Interviewer: The target is the restriction system protein Mrr-like N-terminal domain-containing protein from Mesorhizobium.

Target sequence: MRTLEYDLIMPALKILADSEHPETGMTTAELAKKLREQIKPTAEDREPLQGRKDDRLSQVIRNLVSHRTLERRGLATYYKNPLTGRGHYRLTAMGNRTLSEARNDR

Starting minibinder: MSEKEENQELVNLLEDLVDRFTKFKDIVKSLLKSIGVGNEEKIKEILDQYHDMLFMIFEEVDEQ

The two are predicted to dock like this:
Amino acid sequence: MRTLEYDLIMPALKILADSEHPETGMTTAELAKKLREQIKPTAEDREPLQGRKDDRLSQVIRNLVSHRTLERRGLATYYKNPLTGRGHYRLTAMGNRTLSEARNDR
Amino acid sequence: MSEKEENQELVNLLEDLVDRFTKFKDIVKSLLKSIGVGNEEKIKEILDQYHDMLFMIFEEVDEQ
Repeated sequence: MRTLEYDLIMPALKILADSEHPETGMTTAELAKKLREQIKPTAEDREPLQGRKDDRLSQVIRNLVSHRTLERRGLATYYKNPLTGRGHYRLTAMGNRTLSEARNDR
Repeated sequence: MSEKEENQELVNLLEDLVDRFTKFKDIVKSLLKSIGVGNEEKIKEILDQYHDMLFMIFEEVDEQ
């Protein structure tokens, strides 16, 4: 069974919500790194990409952040930090609500 | 200009290119849907692969 981009949405929201500075959010690179550290890869996730050093899980994580899936779903905003020029993700009100509803349904 | 400052400029440029490719990809996908080409899904896959490769280049430089 392979990790899908959809499967990363809730973990990504949790990572953004638990960040040290939620009002400024998290760089794209830091979000990808934390997802890689948190997600336990399946055997299919470890399949190497042709001619590359990384695997399918790394590709799915990059797709989440580069496709701006969270922004397209209205769950986070992608913006460039004017002080550094770096892209960041920050939760929207809908993103916070979505995470809160998931936690409360337990 | 120091090596660190040159690297940061390259990182920012590559991230901007990734961002522009996101928009470019959306335009192409919209056009493919509009005209109904028979291999639309394969073309979308190719675009996603190029986008992913560009992002990998960005990540590689950013880790410097």

Designer: Every structure and outcome here is computed, not measured in an assay.

Interviewer: After D48H/D52N, how well does this binder bind?

Designer: Probably far less well. Binder Asp48 only grazes target His67, but Asp52 forms salt bridges with target Arg52 and Arg62 and a hydrogen bond with Gln59. Losing that charge may be costly, though the mutant cannot be placed reliably.

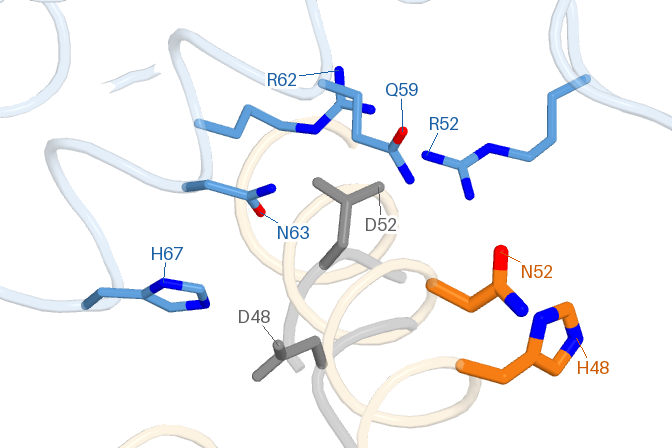
D48H/D52N overlaid on the parent pose near target Arg52, Arg62 and His67, with old side chains gray, new ones orange and target residues blue. Dashes in these pictures mark polar contacts in a single prediction; the text counts only contacts that most of the models share.

Interviewer: Should I expect D48Q/H51S to change binding?

Designer: Yes, much for the worse, by prediction. Binder His51 rests against target Ser66, and serine may be too short to replace it. The new contacts are uncertain.

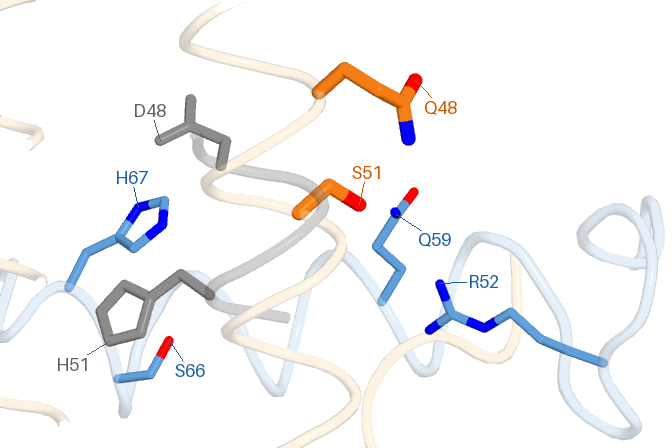
D48Q/H51S overlaid on the parent pose near target Ser66 and His67.

Interviewer: Does D19M/D48Q/F55W raise, lower or preserve binding?

Designer: It raises predicted binding and becomes the parent sequence. Binder Met19 trades aspartate's salt bridges to target Arg68 and Lys80 for packing against Thr28, Val65, Ser66 and Tyr78, a partly nonpolar patch that plausibly suits methionine. Binder Gln48 meets target Gln59 and hydrogen-bonds to Asn63. Binder Trp55 keeps phenylalanine's contacts with target Arg62 and Val65, leaves Thr28 and adds a hydrogen bond to Ser66. Any of the three could contribute.

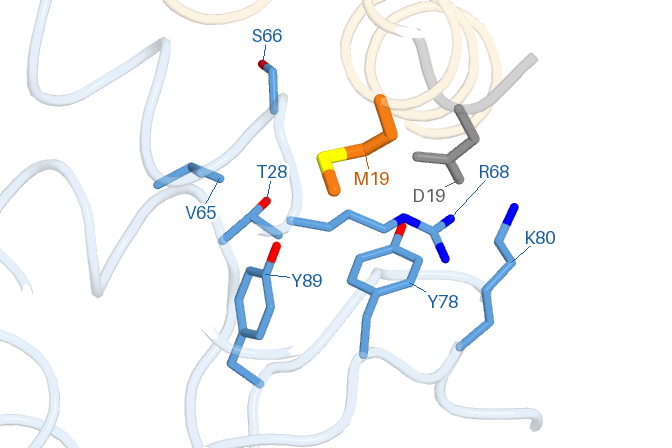
D19M among target Thr28, Val65, Ser66, Arg68, Tyr78 and Lys80.

Interviewer: How does D26M/E59F affect the favourability of binding?

Designer: It drops sharply in the prediction, leaving no dependable pose. Binder Asp26 has no steady partner here, whereas Glu59 pairs with target Arg62, a salt bridge phenylalanine cannot make.

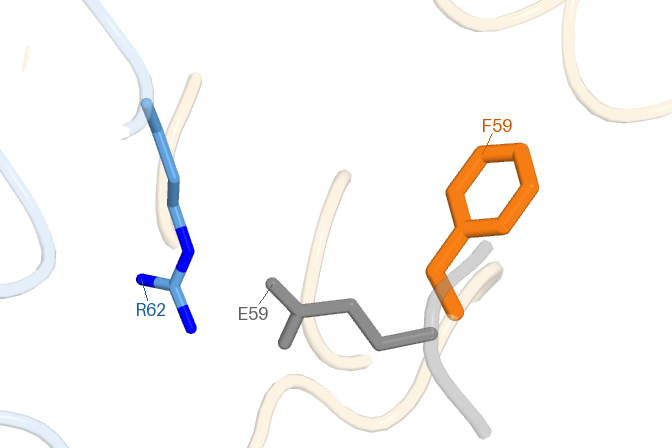
E59F overlaid on the parent pose beside target Arg62.

Interviewer: Would T22Q/Q48F be a step backward?

Designer: Yes, modelled binding worsens greatly, and the placement becomes unclear. Binder Thr22 hydrogen-bonds to the backbone of target Ser66, where glutamine may be too long. Phenylalanine also cannot keep binder Gln48's hydrogen bond to target Asn63.

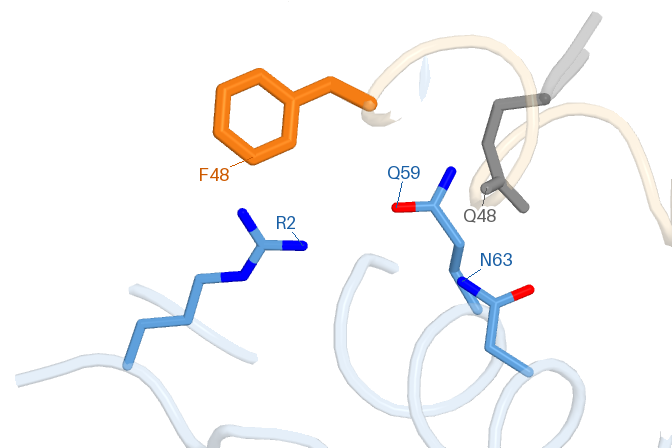
Q48F overlaid on the parent pose near target Gln59 and Asn63.

Interviewer: Would V11A/H51N make a stronger or weaker binder?

Designer: Weaker, by prediction. Binder Ala11 loses valine's contact with target Arg86. Binder Asn51 only brushes target Ser66, whereas histidine hydrogen-bonds to both Ser66 and Asn63. The shorter side chains seem to lack reach, and a new bond from binder Asn12 to target Arg86 does not compensate.

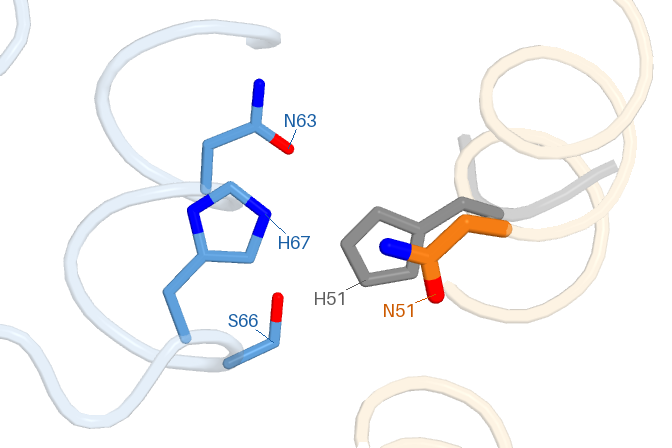
H51N beside target Asn63, Ser66 and His67.

Interviewer: How well does it bind after E15Q/H51K/W55K?

Designer: Probably much less well. Binder Glu15 loses the charge that pairs with target Arg86, while lysines replace two rings near target Ser66. Repulsion from target Arg62 is plausible, but there is no trustworthy pose to show it.

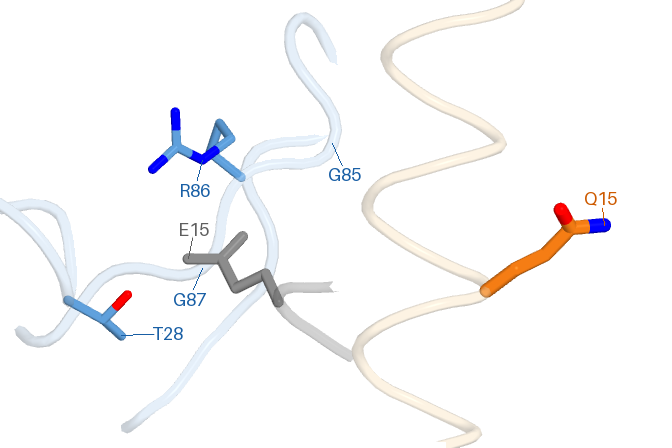
E15Q overlaid on the parent pose near target Thr28, Arg86 and Gly87.

Interviewer: Does E15P/F58V/E59V leave binding intact?

Designer: No, expect a large change for the worse, with no settled arrangement. The glutamates' salt bridges to target Arg86 and Arg62 go, as does binder Phe58's ring against target Ala29. Proline may also distort the binder's first helix.

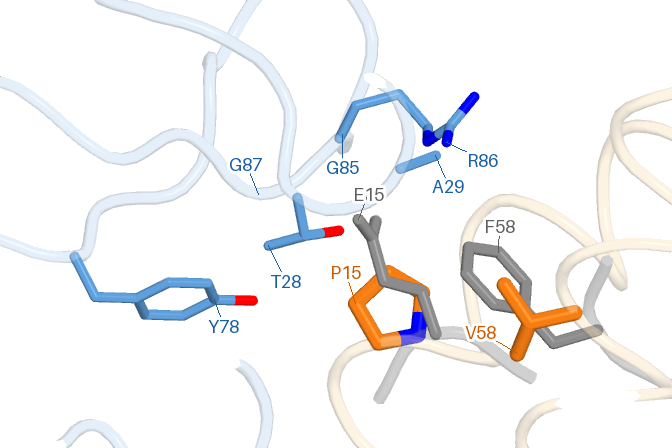
E15P/F58V overlaid on the parent pose near target Thr28, Ala29 and Arg86.

Interviewer: Which way does W55T/M56K move binding?

Designer: It lowers predicted binding greatly. Threonine probably cannot cover target Arg62 and Val65 as binder Trp55 does. Binder Lys56 might pair with target Asp54, which methionine touches, but target Arg52 is nearby too. The new contacts are unresolved.

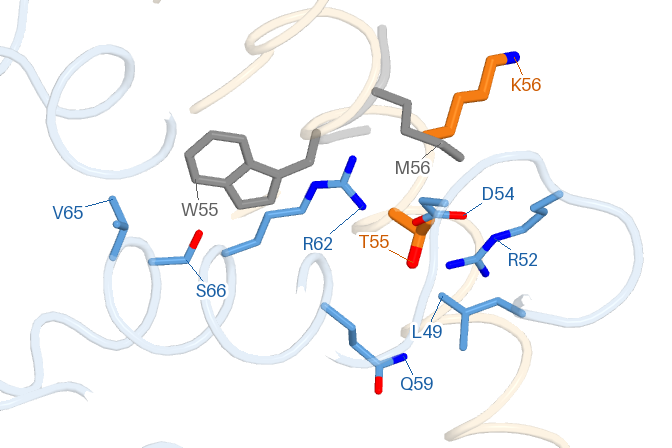
W55T/M56K overlaid on the parent pose near target Arg52, Asp54, Arg62 and Val65.

Interviewer: How favourable is binding with E15F/M19I/D52A?

Designer: Computed favourability falls steeply, and no clear pose emerges. The binder gives up the salt bridges from its Glu15 and Asp52 to target Arg86 and Arg52. Branched isoleucine may also fit beside target Tyr78 less well than flexible methionine.

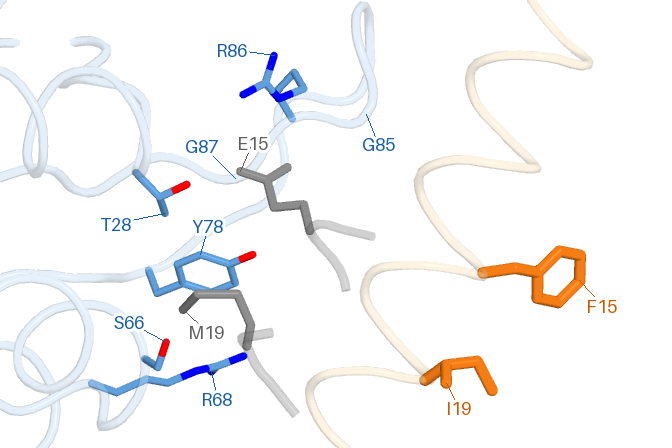
E15F/M19I overlaid on the parent pose near target Thr28, Tyr78 and Arg86.

Interviewer: Is K25R/M56D a step backward?

Designer: No, a predicted step forward, and it becomes the parent sequence. Binder Arg25 keeps lysine's hydrogen bond to target His67 and adds one to Asn63. Binder Asp56 exchanges contact with target Asp54 for a salt bridge to Arg52. Either gain might outweigh the loss of binder Glu15's bridge to target Arg86.

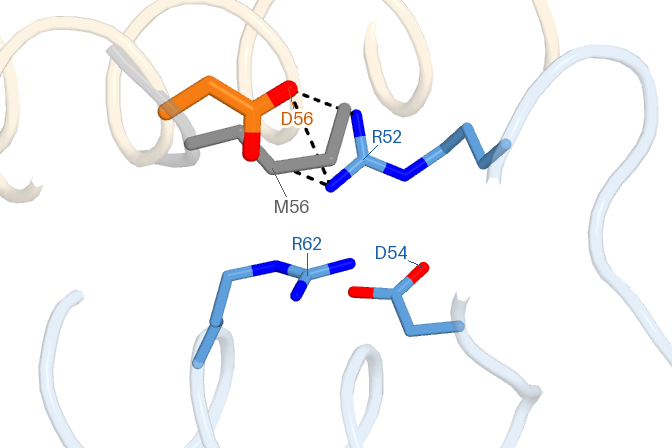
M56D beside target Arg52, Asp54 and Arg62.

Interviewer: With E15M/K29H, is the binder stronger or weaker?

Designer: Stronger, as modelled, so this is now the parent sequence. Binder Met15 still lies against target Thr28, without glutamate's hydrogen bonds to Thr28 and Gly87. Binder position 29 has no steady contact either way, and binder Asp16 loses its bridge to target Lys80. The contacts do not explain this gain.

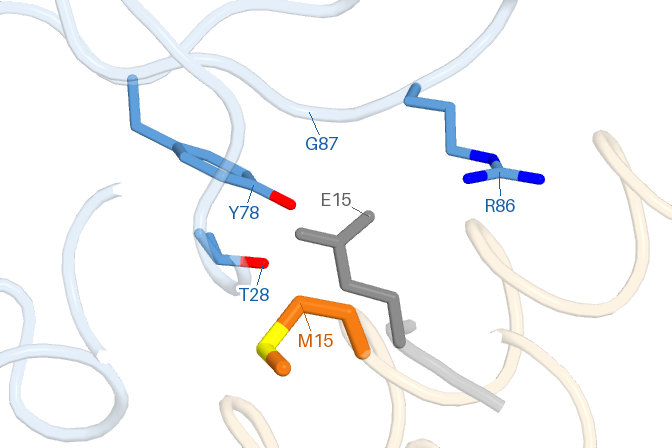
E15M near target Thr28, Tyr78, Arg86 and Gly87.

Interviewer: After M15G/F58I/D62N, how well does it bind?

Designer: Probably far less well, and its position is uncertain. Glycine removes the side chain touching target Thr28 and may loosen the helix. Isoleucine replaces the ring against target Ala29, and asparagine cannot keep binder Asp62's salt bridge to target Arg86.

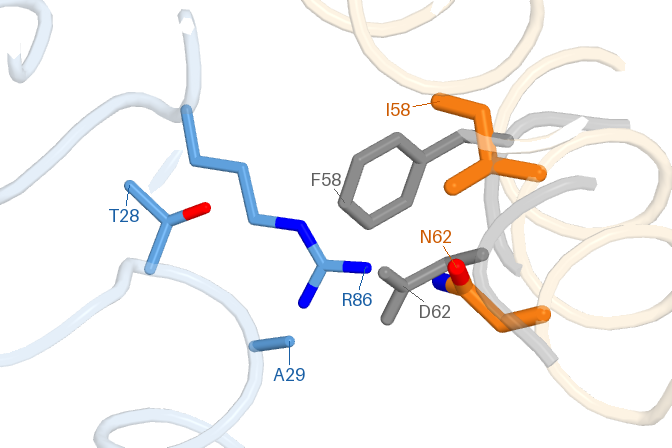
F58I/D62N near target Thr28, Ala29 and Arg86.

Interviewer: Should I expect M15E/D26M to alter binding?

Designer: Yes, the prediction is much worse, with no reliable pose. Glutamate returns beside target Thr28, where earlier parents tolerate it. That casts suspicion on replacing binder Asp26, which now hydrogen-bonds to target His67, though neither mutation is isolated.

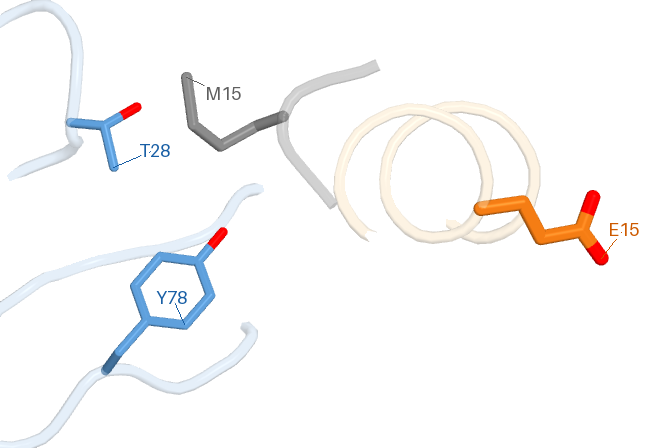
M15E overlaid on the parent pose near target Thr28 and Tyr78.

Interviewer: Does V37S/H51S raise, lower or preserve binding?

Designer: It lowers expected binding sharply and leaves the interface undefined. Binder Val37 sits in a loop without steady target contact. Binder His51 touches target Arg62 and hydrogen-bonds to Ser66, so losing its ring is the likelier cause.

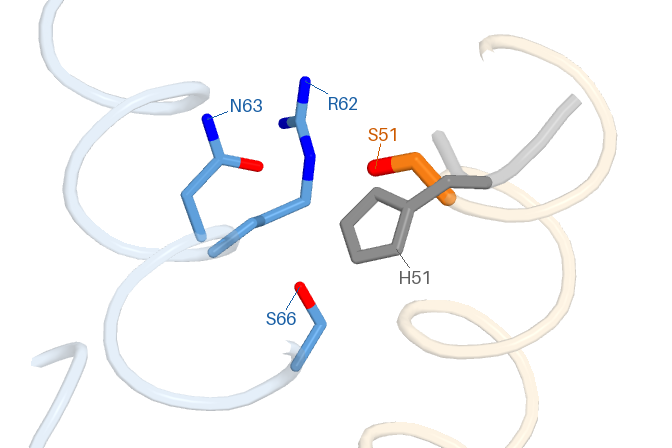
H51S near target Arg62, Asn63 and Ser66.

Interviewer: What does N12W/D52Y do to the favourability of binding?

Designer: It goes far down in the prediction. Binder Trp12 replaces a hydrogen bond to target Gly87's backbone with packing against Tyr78, Tyr79, Lys80 and Gly87. Binder Tyr52 still touches target Arg52 but loses aspartate's links to Gln59 and Arg62. Added bulk apparently cannot replace those polar contacts.

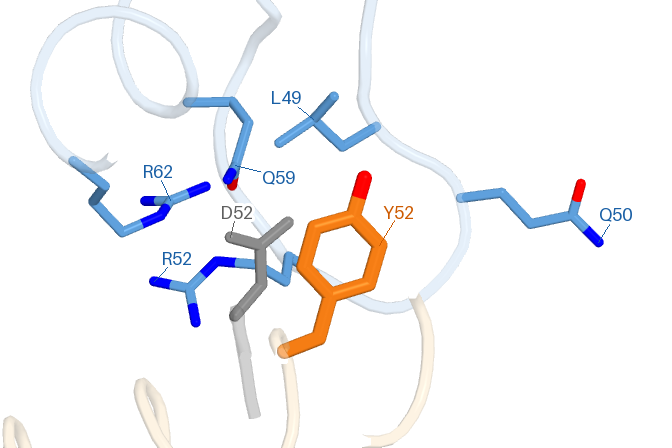
D52Y near target Arg52, Gln59 and Arg62.

Interviewer: Which design is best overall?

Designer: The one carrying E15M/D19M/K25R/K29H/D48Q/F55W/M56D. It has a confidently modelled interface and is predicted to bind far better than the start.

Its sequence: MSEKEENQELVNLLMDLVMRFTKFRDIVHSLLKSIGVGNEEKIKEILQQYHDMLWDIFEEVDEQ

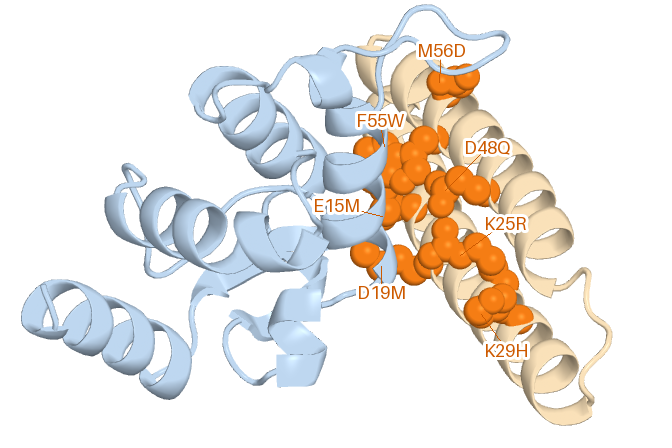
The final complex, with the target pale blue, the binder pale orange and side chains that differ from the start as orange spheres.

Interviewer: What does this target want from a binder?

Designer: On the binder's second helix, the predictions favor acids facing arginines: Asp52, Asp56 and Asp62 pair with target Arg62, Arg52 and Arg86, respectively. They also favor rings that can hydrogen-bond, binder His51 and Trp55, against target Arg62 and Ser66, flanked by binder Gln48 at target Asn63 and binder Phe58 at target Ala29.

On the first helix, they favor flexible, nonpolar Met15 and Met19 against target Thr28 and Tyr78, and polar binder Thr22, Arg25 and Asp26 around target Asn63, Ser66 and His67.

They disfavor neutralizing binder Asp52, shrinking His51 or Trp55, and putting lysines near the target's arginines or helix breakers at binder position 15. Because every design combines mutations, each single-position preference remains an inference.